Q: What chemical problem does this site pose for a binder?

A: The target, a nucleotidyltransferase from Runella sp., offers a hydrophobic helical patch bordered by acidic side chains and loops with exposed backbone. A nanobody has to cover the greasy part while satisfying the polar rim. All structures and binding outcomes here come from computer prediction, with nothing measured in an experiment.

Q: These are the sequences, each numbered sequentially rather than by an antibody scheme.

Target: MSLFEENRWLQRFQNYQRALTHLDQALKSTEDKSIDEFSDLEIQGTIKCFEMVFDLSWKVLQDYFEEQGYEIGKGPKMNIQQAFKDNLIKDGDEWAKMLDSRNKAAHAYDGDMATEILEKIISSYYFLFDDLDKVLTRIKNNG

Starting nanobody: QVQLQESGGGLVQAGGSLRLSCAASGNTSSIYYMGWYRQAPGKEREFVAAITSSGSTNYADSVKGRFTISRDNAKNTVYLQMNSLKPEDTAVYYCASMPRGYWGQGTQVTVSS

This is the structural model for those sequences.
């Protein structure tokens, strides 16, 4: 069976999983520190990993919905809303907060904003990404 | 693979105290973060407290000064000491770990007036 038979959302999903592994590695690399001990490089590196995982999360959903015959369009808001409607994600309000944090991350030169986003990654957003990984893995494995 | 098991929940009077435990088994050497979360009926799950492998802690504002998280690395167990309990603390309490987002099955805490 050649790789050419694998559909687009599964290829995107592999990239999502790699990005999630990088976020996990960034968090693990700081396991001996409290958040106020993080260097600027550690903070910005973790936020960049978060941005990549988030961007891939809605793009994988978009590709999945296109395979299912939906025309949701491009962009995170409508694809996340459809994922909530289809029970691919459970925490719609938290995903909306995550979109807001992603938009703010582009301007996270402010130390307070960067720290706030980092705290939310650790306390909430990581688990949202992991839940999506589990849901999409189940879909991939079941057909 | 990691399994997490919560215990110590129950019914307690307002103003009282309760201590929750989360015992980890399996590949526990990989764990770098353990946290407590809670979910009340009809509400989304919310963060309560967490501890890192360094012993660094974080708390939700709603529990600061009342709850204390601690760990016993020899037992692979994290504790949540809950003091000055309020009816608003009533929820199912879940333990979670990183990496790979493992979750326990939850333990019920009910605070009566």
């Amino acid at each position: 069976m050649s790789l050419f038979e694998e559909n687009r959302w599964l290829q995107r999903f592999q990239n999502y999983q790699r990005a999630l592994t990088h976020l996990d590695q960034a968090l693990k690399s700081t396991e001996d520190k409290s958040i106020d001990e993080f260097s600027d490089l550690e903070i910005q590196g973790t936020i960049k990993c978060f941005e990549m995982v988030f961007d891939l999360s809605w793009k994988v959903l978009q590709d999945y919905f296109e395979e299912q015959g939906y025309e949701i369009g491009k962009g995170p808001k409508m694809n996340i809303q459809q994922a909530f409607k289809d029970n691919l994600i459970k925490d719609g309000d938290e995903w909306a907060k995550m979109l807001d944090s992603r938009n703010k991350a582009a301007h996270a030169y402010d130390g307070d904003m960067a720290t706030e986003i980092l705290e939310k990654i650790i306390s909430s957003y990581y688990f949202l990404f992991d839940d999506l990984d589990k849901v999409l893995t189940r879909i991939k494995n079941n057909g | 693979q990691v399994q997490l098991q919560e215990s110590g929940g129950g019914l307690v009077q307002a103003g009282g105290s309760l201590r929750l435990s989360c015992a980890a088994s399996g590949n526990t050497s990989s764990i770098y973060y353990m946290g407590w979360y809670r979910q009340a009926p009809g509400k989304e799950r919310e963060f309560v407290a967490a501890i890192t492998s360094s012993g660094s802690t974080n708390y939700a504002d709603s529990v600061k000064g009342r709850f204390t998280i601690s760990r016993d690395n020899a037992k692979n167990t994290v504790y949540l000491q809950m003091n000055s309990l309020k009816p608003e603390d009533t929820a199912v309490y879940y333990c979670a770990s990183m990496p790979r987002g493992y979750w326990g099955q939850g333990t019920q805490v009910t605070v009566s007036s």

How do they meet?

A: The binder's framework residues Tyr37, Phe47 and Trp103 cover target Ser123 and Phe127. CDR1 and CDR3 lie against the helices, and CDR2 reaches the target loop from Glu31 to Ser34. Each round changes the template, meaning the best design so far, and is compared with it.

Q: The first round makes Y33R, M98I and R100P. Binder Tyr33 and Met98 both rest on target Ile122 and Phe127, Met98 also touches Tyr126, and Arg100 forms salt bridges with Asp130 and Asp133. What happens?

A: The variant is expected to be a stronger binder and becomes the template. Arg33 hydrogen-bonds to the backbone of target Thr30 and Lys33 and lies against Glu31 and Ile122. Ile98 still covers Ile122 and Phe127, while Pro100 makes little contact. Better anchoring to the loop may outweigh the lost salt bridges, but no single change can take the credit.

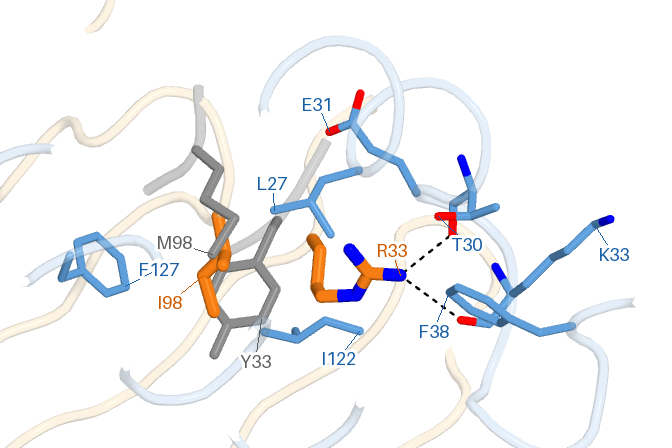
Y33R and M98I near target Thr30, Glu31, Ile122 and Phe127, with old side chains gray, new ones orange and target residues blue. Each close-up shows one of several predicted models, with close polar atoms joined by dashes; the text follows the consensus of the predictions, so the two can differ.

Q: What about R33F, S53N and P99D? Binder Arg33 holds the target loop, Ser53 hydrogen-bonds to Glu31, and Pro99 sits against Asp24, Leu27, Lys28 and Tyr126.

A: A much weaker binder is expected, and no reliable pose emerges. Phenylalanine cannot make arginine's side-chain hydrogen bonds, and Asp99 would bring negative charge near target Asp24. Either could contribute.

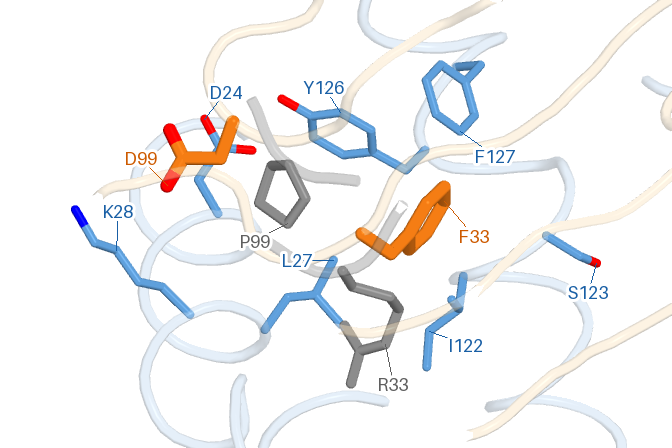
R33F and P99D, with target Asp24, Leu27, Lys28, Ile122 and Tyr126.

Q: Next come P100Y and G101N. Binder Pro100 only grazes target Asp24, Lys28 and Tyr126, and the Gly101 backbone hydrogen-bonds to Tyr126.

A: This pair is expected to bind far more weakly, and its placement is uncertain. Proline restricts a backbone and glycine permits unusual angles, so replacing both may reshape CDR3.

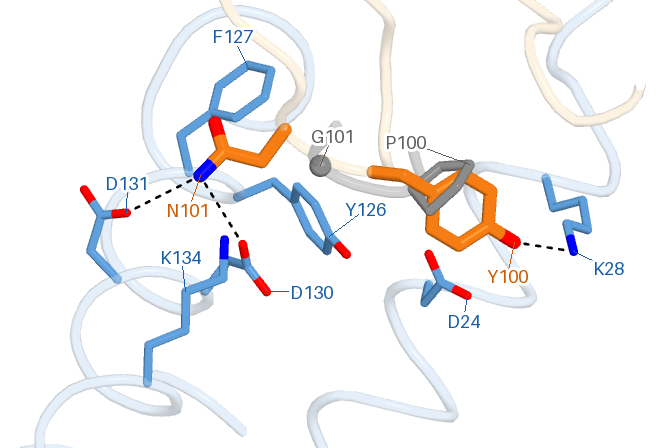
P100Y and G101N, with target Asp24, Lys28, Tyr126 and Lys134.

Q: And S56A with I98T? Binder Ser56 brushes target Ser34, while Ile98 covers Ile122 and Phe127.

A: Predicted binding drops sharply. Ala56 rests on Ser34, but Thr98 touches Tyr126 instead of Ile122 and Phe127, and some CDR2 contacts with the target loop disappear. A smaller, polar residue probably suits the hydrophobic patch poorly, though the changes are not separated.

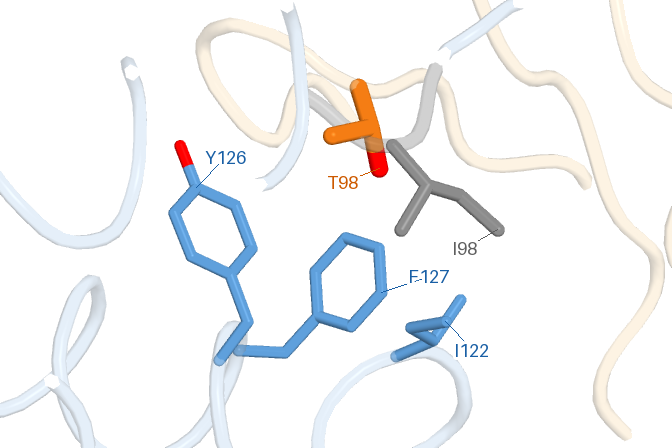
I98T, with target Ile122, Tyr126 and Phe127.

Q: The following round combines I31F, S54R and P100V. Binder Ile31 hardly reaches target Glu31, Ser54 hydrogen-bonds to the Asp32 backbone, and Pro100 remains peripheral.

A: The result is expected to be a far weaker binder, with no trustworthy pose to explain why. Arginine might seem a natural partner for an acidic loop, but any benefit it offers does not rescue this combination.

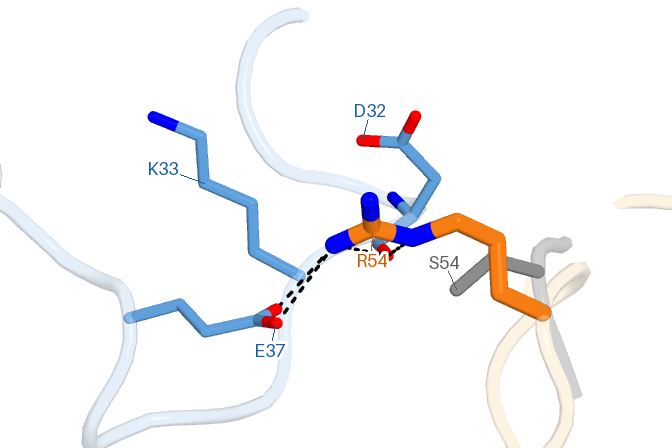
S54R, with target Asp32, Lys33 and Glu37.

Q: How do R33Y and P99G fare? Binder Arg33 bonds to the target loop's backbone, and Pro99 lies against Leu27, Tyr126 and their neighbors.

A: They are expected to weaken binding greatly, and the complex cannot be modelled with confidence. Tyrosine lacks arginine's group of hydrogen-bond donors, while glycine removes both the surface and the stiffness of the proline ring. Both losses are plausible causes.

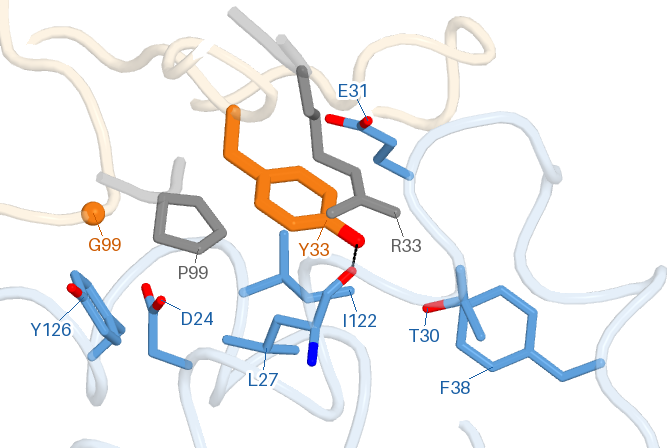
R33Y and P99G, with target Leu27, Thr30, Glu31, Ile122 and Tyr126.

Q: Consider S53T, P100R and G101M. Binder Ser53 bonds to the target's Glu31 backbone, Pro100 skims Tyr126, and Gly101 hydrogen-bonds to it.

A: A much weaker binder is predicted, without a dependable pose. Restoring the original arginine is not enough here. Losing the proline and glycine together may again disturb CDR3, and the threonine's own effect cannot be read from this mixture.

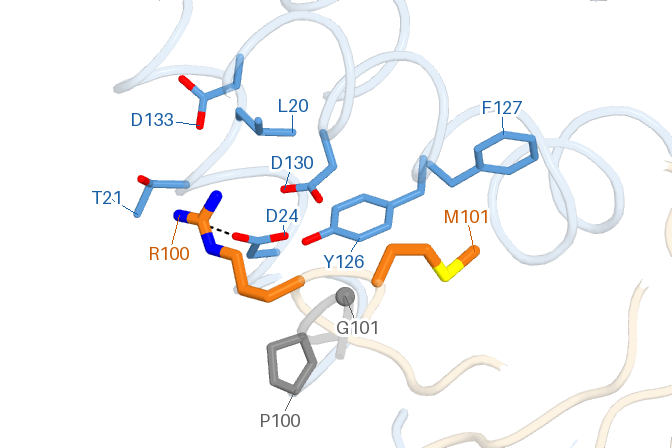
P100R and G101M, with target Asp24, Tyr126, Asp130 and Asp133.

Q: What of R33D, T52N and P99Y? Binder Arg33 touches target Thr30, Glu31 and Ile122, Thr52 leans on Asp32, and Pro99 meets Asp24 and Lys28.

A: Expected binding falls steeply, and no convincing arrangement is found. Aspartate would put negative charge beside target Glu31 and cannot donate to backbone carbonyls. Tyrosine may also be too bulky for the proline's place.

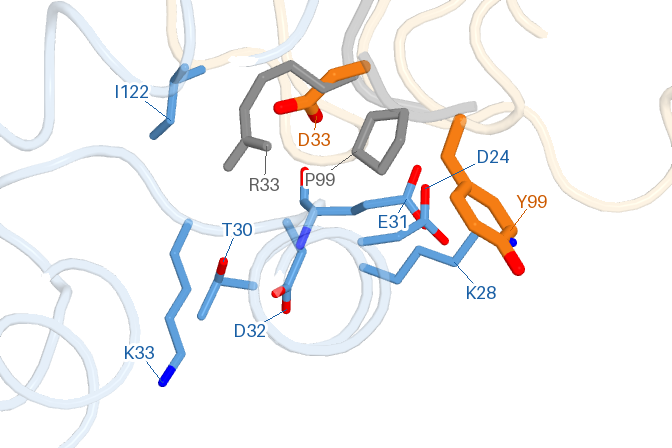
R33D and P99Y laid onto the template's pose, with target Asp24, Lys28, Glu31 and Ile122.

Q: Now S53T comes alone. Binder Ser53 hydrogen-bonds to target Glu31, including a link between the two backbones.

A: This one is expected to be a stronger binder, so it becomes the template. Thr53 keeps the backbone link and now nestles against Glu31, although binder Arg33 loses its bond to target Lys33. The added methyl group probably improves the fit, and branching may steady CDR2. It also suggests that the earlier trouble with this threonine came from the accompanying CDR3 changes.

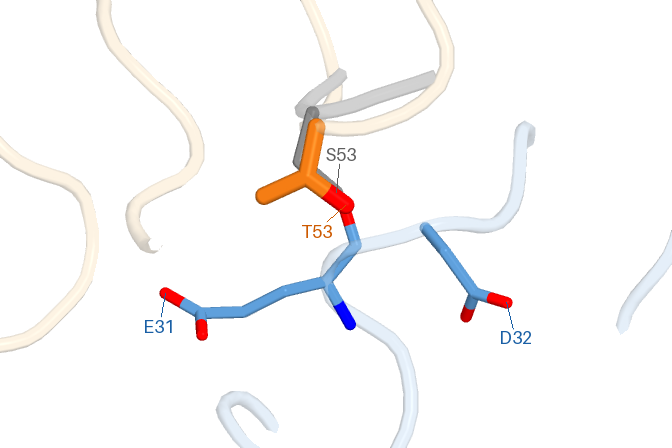
S53T, with target Glu31 and Asp32.

Q: And G101N by itself? The backbone of binder Gly101 hydrogen-bonds to target Tyr126 and Lys134.

A: That change alone is expected to make a far weaker binder, with no reliable pose. Since glycine's contacts run through its backbone, the likely problem is that a side chain crowds the site or disfavors the required bend. That would fit the earlier methionine variant too.

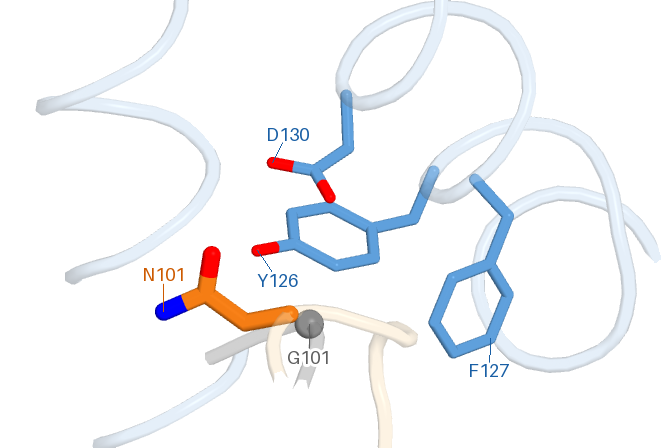
G101N laid onto the template's pose, with target Tyr126, Phe127 and Asp130.

Q: Next are T52N and P100F. Binder Thr52 rests on target Asp32, and Pro100 has only glancing contact with Tyr126.

A: Together they are expected to bind much more weakly. Asn52 hydrogen-bonds to the target's Lys33 backbone, and the Phe100 backbone bonds to Tyr126. However, binder Thr53 loses its backbone link to Glu31, Ser54 stops resting on Asp32, and Pro99 leaves Leu27. The new bonds seem to come at the cost of the surrounding fit.

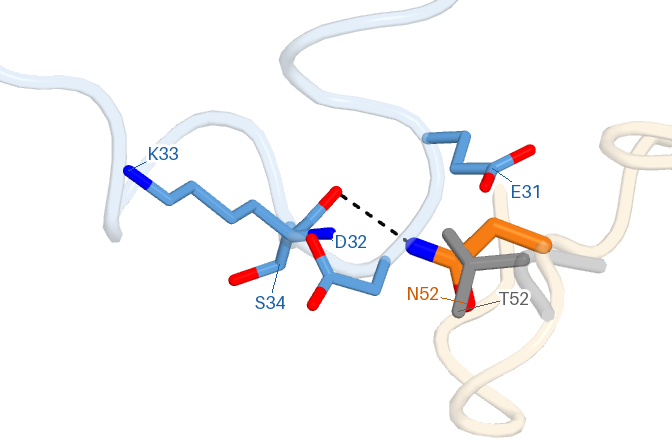
T52N, with target Glu31, Asp32, Lys33 and Ser34.

Q: What does R33W do? In this template, binder Arg33 hydrogen-bonds to the target's Thr30 backbone and lies along Glu31 and Ile122.

A: The prediction is a much weaker binder. Trp33 keeps only the Ile122 contact, and binder Glu44 loses its hydrogen bonds to the backbone of target Asp93 and Glu94. This isolated change suggests that hydrophobic bulk cannot replace a flexible donor reaching the loop, consistent with the phenylalanine, tyrosine and aspartate variants.

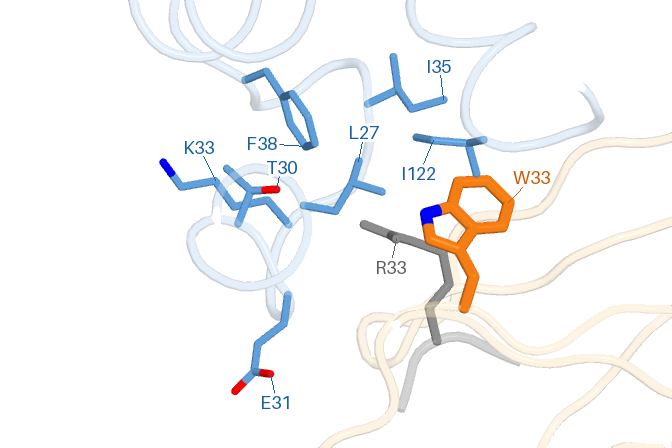
R33W, with target Leu27, Thr30, Glu31 and Ile122.

Q: R33Y, T53S and P100R each restore a starting residue. Binder Arg33 holds target Thr30, Thr53 fits against Glu31, and Pro100 grazes Tyr126. What follows?

A: The variant is expected to be far weaker than the template. Tyr33 touches only Ile122, Ser53 bonds to Glu31 without the close fit, and Arg100 bonds to Tyr126 through its backbone without regaining its salt bridges. Binder Arg45 also loses a salt bridge to target Asp131. A looser hold on the loop is probably part of the cost.

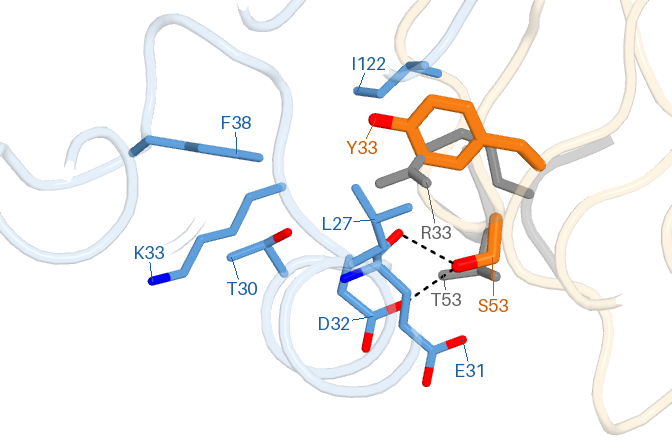
R33Y and T53S, with target Thr30, Glu31, Asp32 and Ile122.

Q: How about S56P and I98V? Binder Ser56 scarcely meets target Ser34, and Ile98 lies on Ile122 and Phe127.

A: Much weaker binding is expected, and the pose is unresolved. Valine may be too short to cover the patch, as threonine may have been, or proline may distort CDR2. Both rounds that shorten residue 98 also change residue 56, so the cause stays open.

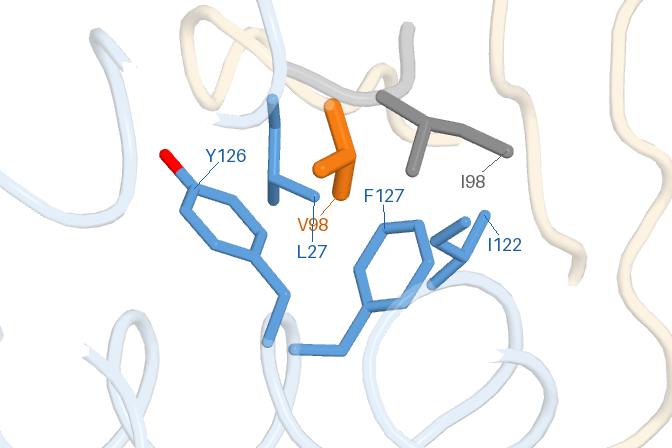
I98V, with target Leu27, Ile122, Tyr126 and Phe127.

Q: Then come T52N and S54N. Binder Thr52 and Ser54 both touch target Asp32, and Ser54 hydrogen-bonds to its backbone.

A: The pair is expected to give a stronger binder and is carried into the template. Asn52 lies against target Glu31 and bonds to the Lys33 backbone, while Asn54 preserves the Asp32 contacts. Binder Arg45 gains a salt bridge to target Asp91. Small amides plausibly suit this exposed backbone, though neither is tried alone. Asn52 appears in much weaker predicted binders too, so its companions evidently matter.

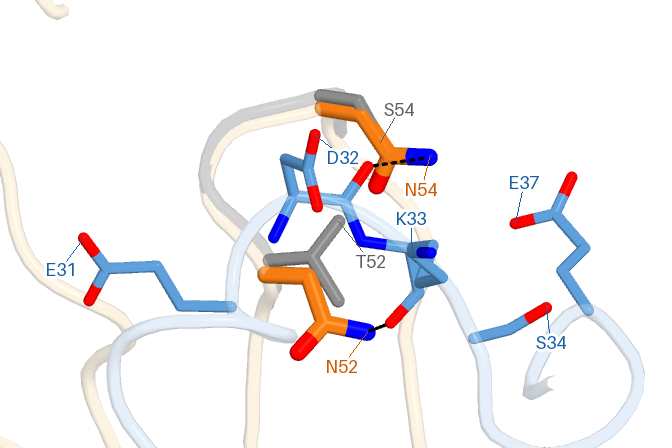
T52N and S54N, with target Glu31, Asp32, Lys33 and Ser34.

Q: What about Y32E, N54E and P100F? Binder Tyr32 brushes target Glu31, Asn54 bonds to Asp32, and Pro100 skims Asp24 and Tyr126.

A: This is expected to be a far weaker binder, with no credible pose. The glutamates would face an already acidic loop, so repulsion is likely, and losing the proline may add to it.

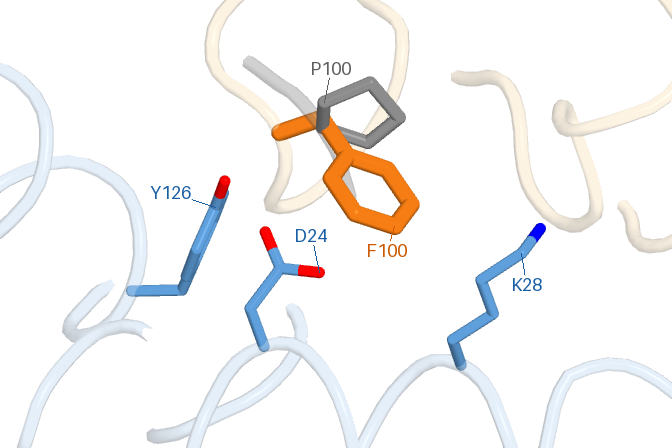
P100F laid onto the template's pose, with target Asp24, Lys28 and Tyr126.

Q: Which design is best overall?

A: The one carrying Y33R, T52N, S53T, S54N, M98I and R100P. It is expected to be a far stronger binder than the start, and its interface is predicted with confidence.

Final nanobody: QVQLQESGGGLVQAGGSLRLSCAASGNTSSIYRMGWYRQAPGKEREFVAAINTNGSTNYADSVKGRFTISRDNAKNTVYLQMNSLKPEDTAVYYCASIPPGYWGQGTQVTVSS

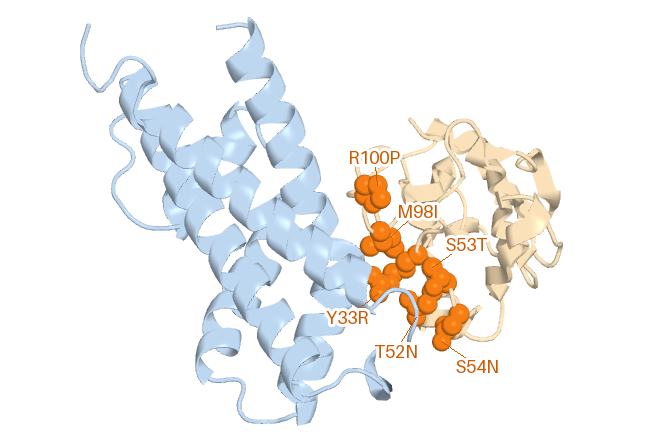
The whole final complex, with the target pale blue, the binder pale orange and side chains that differ from the start as orange spheres.

Q: What does this target want from a binder?

A: The predictions favor hydrogen bonds to the backbone of target Thr30 through Lys33, supplied by a long donor, Arg33, and the compact polar residues Asn52, Thr53 and Asn54. They favor hydrophobic cover for target Ile122 and Phe127, with binder Ile98 on both and Tyr37, Ala96 and Trp103 on Phe127. Binder Arg45 pairs with target Asp91 and Asp131, although the framework is never varied.

In CDR3, they favor Pro99 against target Leu27 and Tyr126, Pro100 probably for shape, and Gly101 for its backbone bonds. The clearest things to avoid are a bulky aromatic at binder position 33 and a side chain at 101. On evidence from combined changes, the predictions also disfavor shortening Ile98, replacing either proline, or adding acids opposite target Asp24, Glu31 and Asp32.